# Fitting two helices to a metallo-beta-lactamase domain

A surface that mixes greasy and charged groups poses a chemical problem: a binder must cover nonpolar atoms without stripping water from charges it cannot compensate. Our site, on a metallo-beta-lactamase domain-containing protein from Gammaproteobacteria, is such a surface, with alanines, prolines, leucines and a phenylalanine among acidic and basic side chains. All structures and binding effects here come from computation, not experiment.

The target sequence is: MPEIHMEGHAFSSRQVGDYQVTALFDGTMAVGFELLAGIDATAAEEIQKSHGVSAPATIDISGYLIRGRGRVMLVDAGTDGRNNAGGGLPDALRALGVAPEDIDTLLLTHGHPDHLGGLLREDGAPAYPHAALCLHPAEAAFWQDEARLMAANERTQRNILLARRTLDGYAPRLRFTDDADIAPGIRAVPLPGHTPGHTGFRIDSGGQRLLIWGDIVHYPFIQTAHPSVTVAFDHDPAQAEATRRTLLAQAAREHLLIAGMHTGRQGFAYVRKADDGYRLIPA

The 69-residue starting binder is: DDDDDDDDDEEEAARAKERTYKIVIKWLRRAIRRNGGNPVVRRRLRRQLRELLRQFRRWQRRFRRRRRR

Backbone model:
């Protein structure tokens, strides 16, 4: 895999036409196998161990930096260390020589804490003071819905309130995604189910293609091999499964390079049909 | 049966989209009130609200035409 070495860090990176896309490892999060539906814990553990995952019930968290054509764009912002998970994304940016003020655009896949958690500073101001925040209007609605807030358990209420504070902080620079290019060759792709406004970001430049697919999978080895396996934090598990199946089939058929926020530290892969499911092949 | 389920799913999706627009419109109106002391920000937010309202009205007209079947 192509790597960039900066200040003692190794970064997985790909050129996609005019854009350099770099995976930013935020860290890991413990996710117990009891949060999976459609597979038992023994089978889940076996799959993880067969792929060399030494702490089987953990997932990786990543964001992505896109640089090119005078633009500096960040896809998701990590956890900010919330719940003792992740938090390394700002250090990764610093090691690459990218200051928060350099980011002109935030591309938000969805509003869960491991994706938007780093968007505000401790004092509540935007961590990326010059950035426009791009997200799907259904995602904004999902987190701004008072009925959801009032009906939610304590943990979900905390997540909703964090998302609301964050969206309110970026409201002056908010840009709802639509069918138009965000930058030349970069588009939003609605991928609903995990959340109603869950969004991937596709780059088509110089005849090269990449889809940063967000949270299509959380356990990449398990959920590509068994696309029917869903996670407890899917808002609509049936829709999330349908979106996953459609996208895995499309990516395999088209030989599409993909990136994802939980697909592993190496950051980039192809999808290949295997047995009754799929397999990620590191690019 | 399957035809009834398809109609129900389409209707449910349309109601979800309508709810989406209404929630975001309400949120933008609130944001405009909170930023009343900054005319530049207020003006930008009003522009976004007008654009969203135009999108919502276009969607409503398209949806009505399809329901006439």
């Amino acid at each position: 895999m192509p790597e960039i070495h900066m200040e003692g860090h190794a970064f997985s990176s790909r050129q996609v036409g005019d854009y350099q896309v770099t995976a930013l490892f935020d860290g890991t999060m413990a996710v117990g196998f009891e949060l999976l539906a459609g597979i038992d814990a023994t089978a889940a553990e076996e799959i993880q161990k067969s792929h060399g995952v030494s702490a089987p019930a953990t997932i990786d968290i990543s964001g992505y930096l896109i640089r090119g054509r005078g633009r500096v764009m960040l896809v998701d912002a990590g956890t900010d260390g919330r719940n003792n998970a992740g938090g390394g994304l700002p250090d990764a940016l610093r090691a690459l020589g990218v200051a928060p003020e350099d980011i002109d655009t935030l591309l938000l896949t969805h509003g869960h804490p491991d994706h938007l958690g780093g968007l505000l500073r401790e004092d509540g101001a935007p961590a990326y003071p010059h950035a426009a925040l791009c997200l799907h209007p259904a995602e904004a609605a999902f987190w701004q819905d008072e009925a959801r807030l009032m009906a939610a358990n304590e943990r979900t209420q905390r997540n909703i309130l964090l998302a609301r504070r964050t969206l309110d902080g970026y409201a002056p620079r908010l840009r709802f995604t639509d069918d138009a290019d965000i930058a030349p060759g970069i588009r939003a792709v609605p991928l609903p189910g995990h959340t109603p406004g869950h969004t991937g970001f596709r780059i088509d430049s110089g005849g090269q293609r990449l889809l940063i697919w967000g949270d299509i999978v959380h356990y990449p080895f398990i959920q590509t091999a068994h696309p029917s396996v869903t996670v407890a934090f899917d808002h609509d598990p049936a829709q999330a499964e349908a979106t996953r199946r459609t996208l895995l089939a499309q990516a395999a058929r088209e030989h599409l390079l993909i990136a994802g926020m939980h697909t592993g530290r190496q950051g980039f892969a192809y999808v290949r049909k295997a047995d009754d499911g799929y397999r990620l092949i590191p690019a | 049966d399957d035809d009834d389920d398809d109609d129900d799913d389409e209707e449910e999706a349309a109601r979800a989209k309508e709810r989406t627009y209404k929630i975001v419109i309400k949120w933008l109106r609130r944001a405009i009130r909170r930023n009343g002391g900054n005319p530049v920000v207020r003006r930008r937010l009003r522009r976004q609200l007008r654009e969203l309202l135009r999108q919502f009205r276009r969607w409503q007209r398209r949806f009505r035409r399809r329901r006439r079947r």

Each round adds mutations to the current lead, the best design so far, and is judged against it. Mutations always refer to the binder.

## The central patch and its rim

In round 1, the D5E and A31L substitutions are predicted to be neutral for affinity. The binder's position 5 sits in a loop and holds no contact with the target either way. On helix 1, A31 only grazes the target's A171, whereas leucine rests against both A171 and D168. That added contact brings no evident benefit, and the starting design remains the current lead.

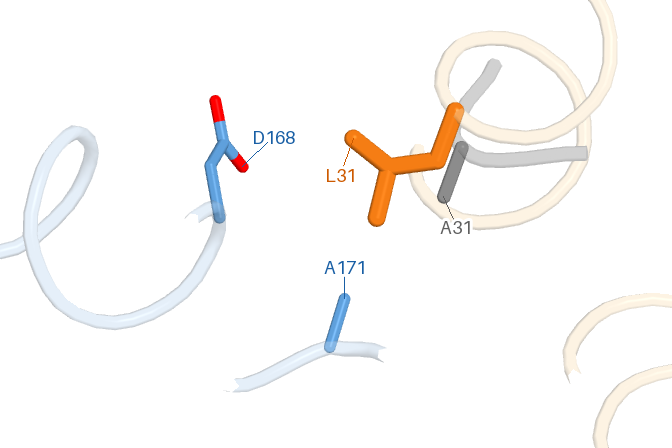
A31L beside the target's D168 and A171, with the old side chain gray, the new one orange and target residues blue. Only one of the repeated predictions is pictured each time, with dashes for its possible hydrogen bonds; the text counts only contacts that most of the models share.

A note on round 2, A31L with L52I: predicted binding goes up. L31 makes the same contacts as in round 1. On helix 2, L52 skims the target's F176, while isoleucine settles against both F176 and P137, although the binder's Q48 loses its hydrogen bond to the backbone of target L174. Since A31L did little before, the likely source of the gain is isoleucine's branched shape fitting these nonpolar rings. Both mutations enter the current lead.

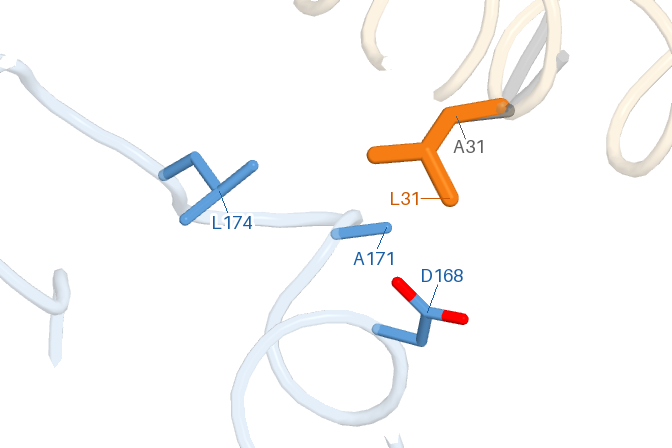
A31L with the target's D168, A171 and L174.

Round 3 examines T20A with R44Q. Predicted binding is diminished, and neither is kept. T20, on helix 1, covers the target's P137, A138 and A141; alanine just brushes A141. On helix 2, glutamine removes a positive charge near the target's R173, but gives up arginine's hydrogen bond to the backbone of P172 and makes only glancing contacts. The binder's L31 also leaves target D168. Lost contact may outweigh the relieved repulsion, though the mutations cannot be separated here.

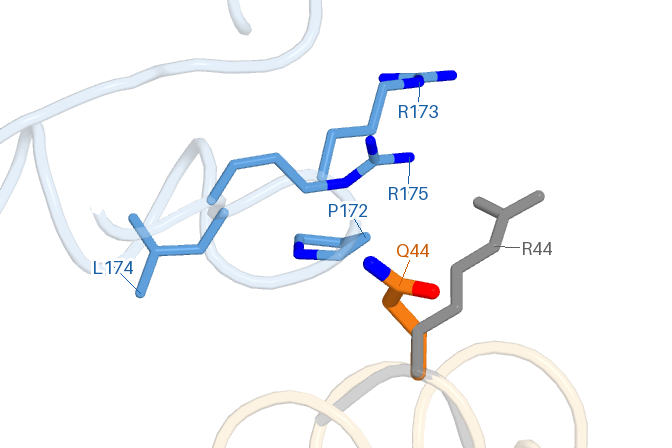
R44Q with the target's P172, R173, L174 and R175.

Round 4 brings W27I and L45M, which I read as a large predicted loss for binding. The complex can no longer be modelled reliably, so the current lead stands. There, helix 1's W27 lies against the target's A140, Q144, L167, L174 and F176 and hydrogen-bonds to D168, while helix 2's L45 meets A171. Isoleucine has neither tryptophan's broad ring nor its NH donor, making W27I the likelier cause, although L45M may contribute.

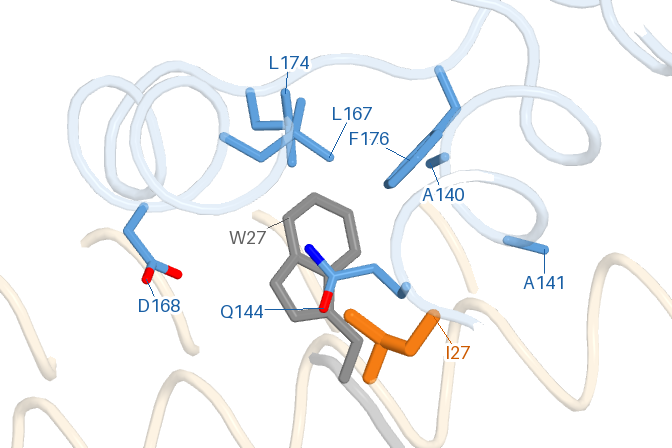
W27I among the target's A140, A141, Q144, L167, D168, L174 and F176.

## The flank around the target's P137

Should the binder carry round 5's K17M, T20A and Q55L, its affinity is expected to rise. K17 has no lasting partner, but methionine reaches from helix 1 to the target's H136 and A138. A20 retains only A138 from threonine's footprint. On helix 2, L55 leans on the target's D178, which glutamine only grazed.

Neighbors shift too. The binder's Y21 gains target P137 and its V24 gains A140; its W27 trades A140 and F176 for A171, which its L31 releases. Wider nonpolar coverage plausibly explains the gain, but no single mutation can claim it. All three join the current lead, including T20A, which was part of a losing pair in round 3.

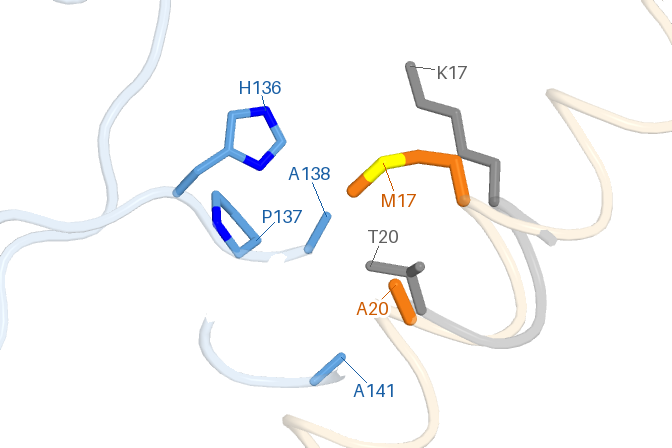
T20A and K17M with the target's H136, P137, A138 and A141.

In round 6, A16K and P39G likely make the binder neither tighter nor looser in the model. Position 16 on helix 1 and position 39 on helix 2 hold no contact with the target before or after, which may be why added charge and flexibility pass unnoticed. Neither is kept.

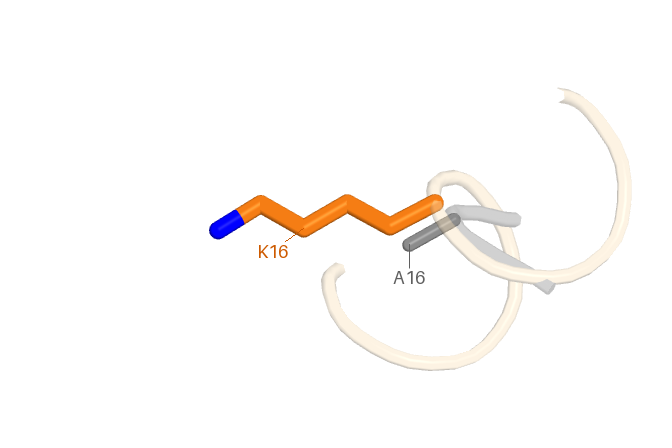
A16K, with no target residue close enough to be drawn.

In round 7, the A20E and L45V substitutions reduce predicted affinity and are dropped. V45 keeps leucine's contacts with the target's A171 and P172. E20 adds target A141 to A138, but the binder's M17 loses H136 and A138, and its Y21 loses P137. A carboxylate is costly to bury against alanines and may unseat this part of helix 1, though the shorter valine could also matter.

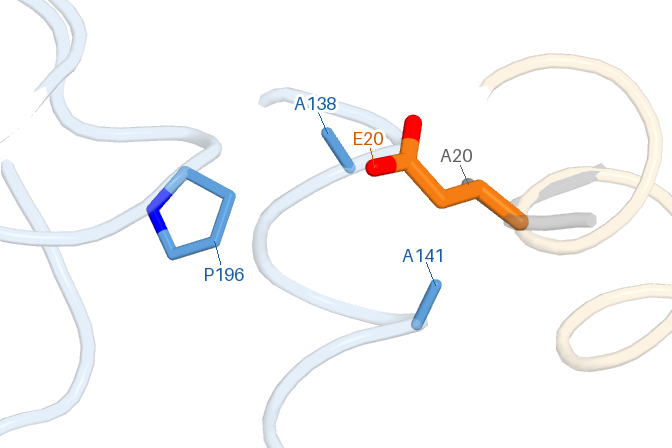
A20E with the target's A138, A141 and P196.

A note on round 8, I52E with L55H: predicted binding goes down sharply. E52 still meets the target's F176 but loses P137, and H55 gives up leucine's contact with D178. On helix 1, M17 comes away from target H136 and A138, and W27 from A171. Placing a negative charge against an aromatic ring, near an acidic loop, is probably unfavorable, though histidine's share is unknown. The current lead stands.

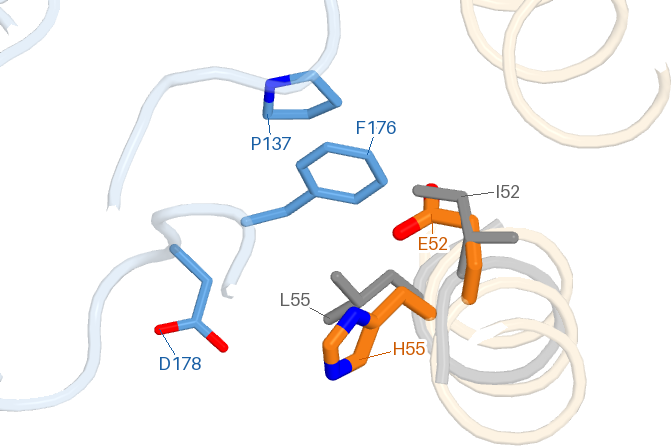
I52E and L55H with the target's P137, F176 and D178.

## The polar edges and the target's P172 loop

Round 9 examines D9E, R33K and R44Q. Predicted binding is essentially unaffected, and none is kept. Positions 9 and 33 on helix 1 stay clear of the target. Q44 rests on the target's P172, as arginine now does, without the like charge near R173, and the binder's R54 gains a salt bridge to target D178. The contacts do not explain why these apparent advantages yield nothing. Unlike in round 3, R44 has no steady backbone hydrogen bond to lose.

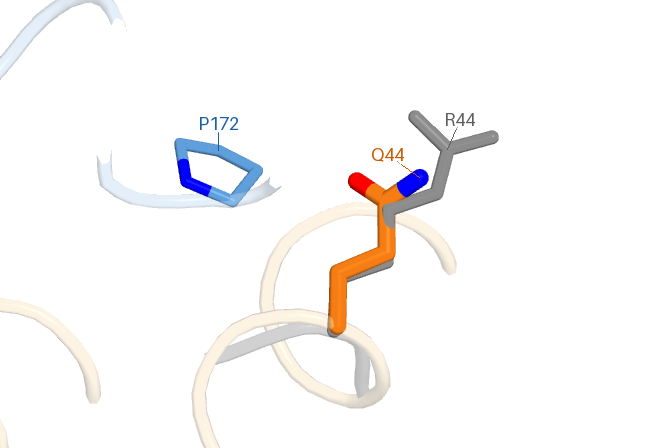
R44Q beside the target's P172.

I read round 10's Y21F, V41I and R44Q as a predicted non-event for binding. F21 meets the target's P137 just as tyrosine does, suggesting that the hydroxyl is dispensable. On helix 2, I41 turns valine's faint touch on target P172 into fuller contact, and Q44 again sits against that proline. The current lead is unchanged.

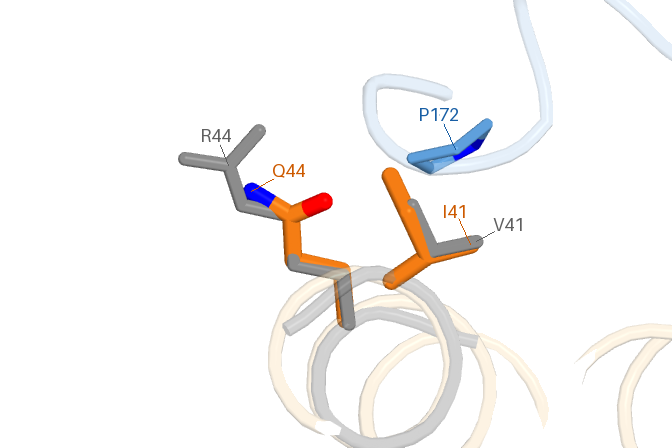
R44Q and V41I beside the target's P172.

Should the binder carry round 11's R19K, P39G and R65E, its affinity is expected to hold steady. On helix 1, K19 forms a salt bridge with the target's D145 that arginine did not, while positions 39 and 65 on helix 2 remain unengaged. Exposed ion pairs compete with water, which may explain the lack of gain. None is carried forward.

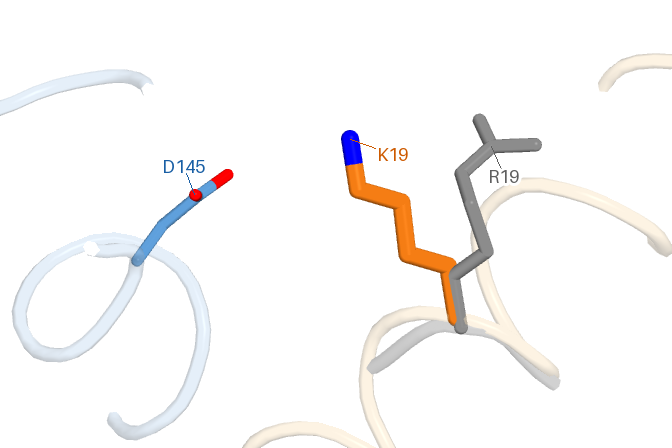
R19K beside the target's D145.

## The nonpolar faces of the helices

In round 12, V24R, R30Q and L31A likely make the binder much looser, and the model finds no dependable placement for it. In the current lead, which stays, V24 nestles against the target's A140, A141 and F176, R30 lies near the like-charged R164, and L31 touches D168. The starting design binds in the model with A31, and R30Q should ease repulsion, so suspicion falls on forcing a long, charged arginine into valine's nonpolar niche.

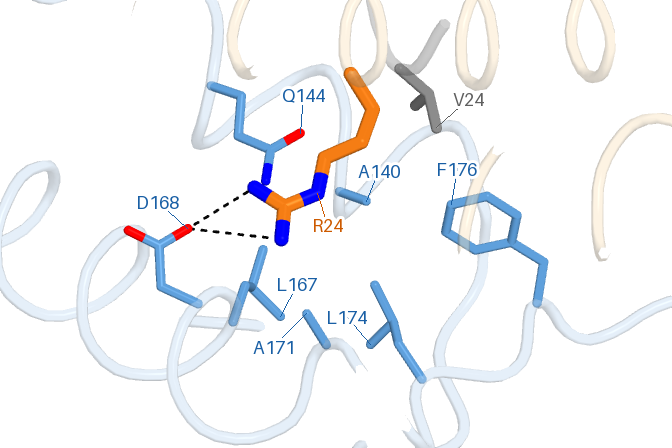
V24R among the target's A140, Q144, L167, D168, A171, L174 and F176.

In round 13, the M17F, I23L and I52F substitutions greatly reduce predicted affinity and are dropped. F17 loses methionine's hold on the target's H136 and A138. L23, on helix 1, keeps target A141 and D145 but loses Q144. F52 still meets target P137 and F176, while the binder's Q48 stops resting against L174. All three replacements are hydrophobic, so shape is the probable problem, though we cannot tell at which position.

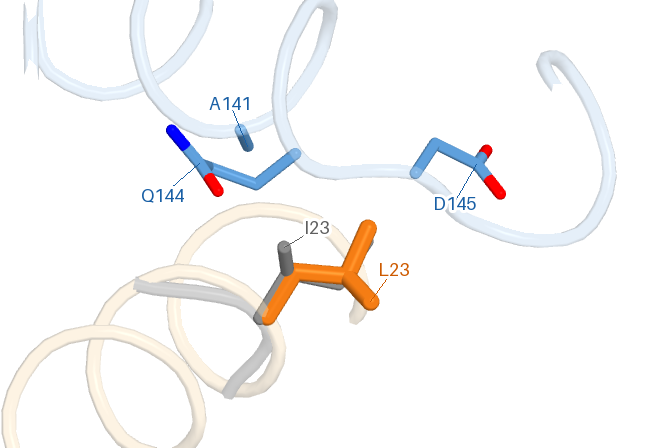
I23L with the target's A141, Q144 and D145.

A note on round 14, E10A with V41I: predicted binding stays put. Position 10 on helix 1 is away from the interface with either residue. I41 again makes fuller contact than valine with the target's P172, without evident benefit, as in round 10. Neither is kept.

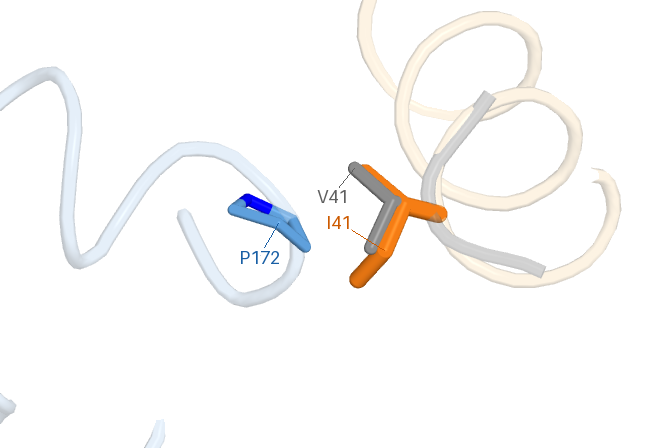
V41I beside the target's P172.

## The whole interface

The best design is the round 5 lead, carrying K17M, T20A, A31L, L52I and Q55L. It is predicted to bind far better than the start, with a confidently modelled interface.

Its sequence is: DDDDDDDDDEEEAARAMERAYKIVIKWLRRLIRRNGGNPVVRRRLRRQLREILRLFRRWQRRFRRRRRR

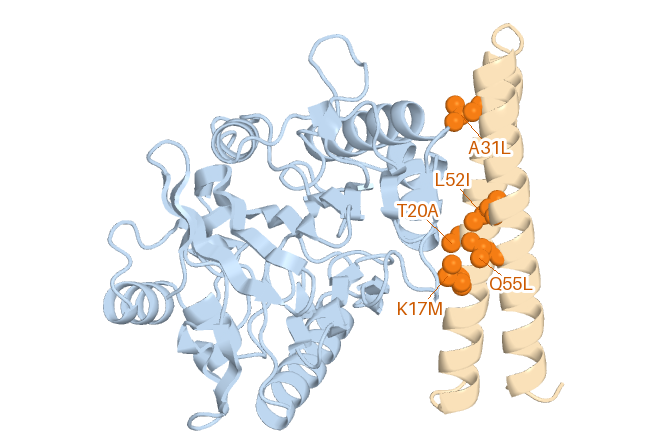
The final complex, with the target pale blue, the binder pale orange and side chains that differ from the start as orange spheres.

The predictions favor a closely fitted nonpolar center. On binder helix 1, that means tryptophan at 27, covering target L167 and L174 and hydrogen-bonding to D168, and compact hydrophobes such as V24 and L28 against target F176. On helix 2, isoleucine at 52 bridges target P137 and F176. The favored flanks combine the binder's flexible M17, small A20, aromatic residue 21, branched I23 and L55, although their individual contributions are unresolved.

Polar groups surround this center in the model: the binder's Q48 hydrogen-bonds to the target backbone at P172 and L174, and its R58 and R62 pair with target D178 and D179, respectively. Further salt bridges or extra bulk at binder position 41 bring no predicted gain. The combinations tested argue against charges at binder positions 20, 24 and 52, against shrinking W27, and against assuming that one hydrophobic side chain can stand in for another.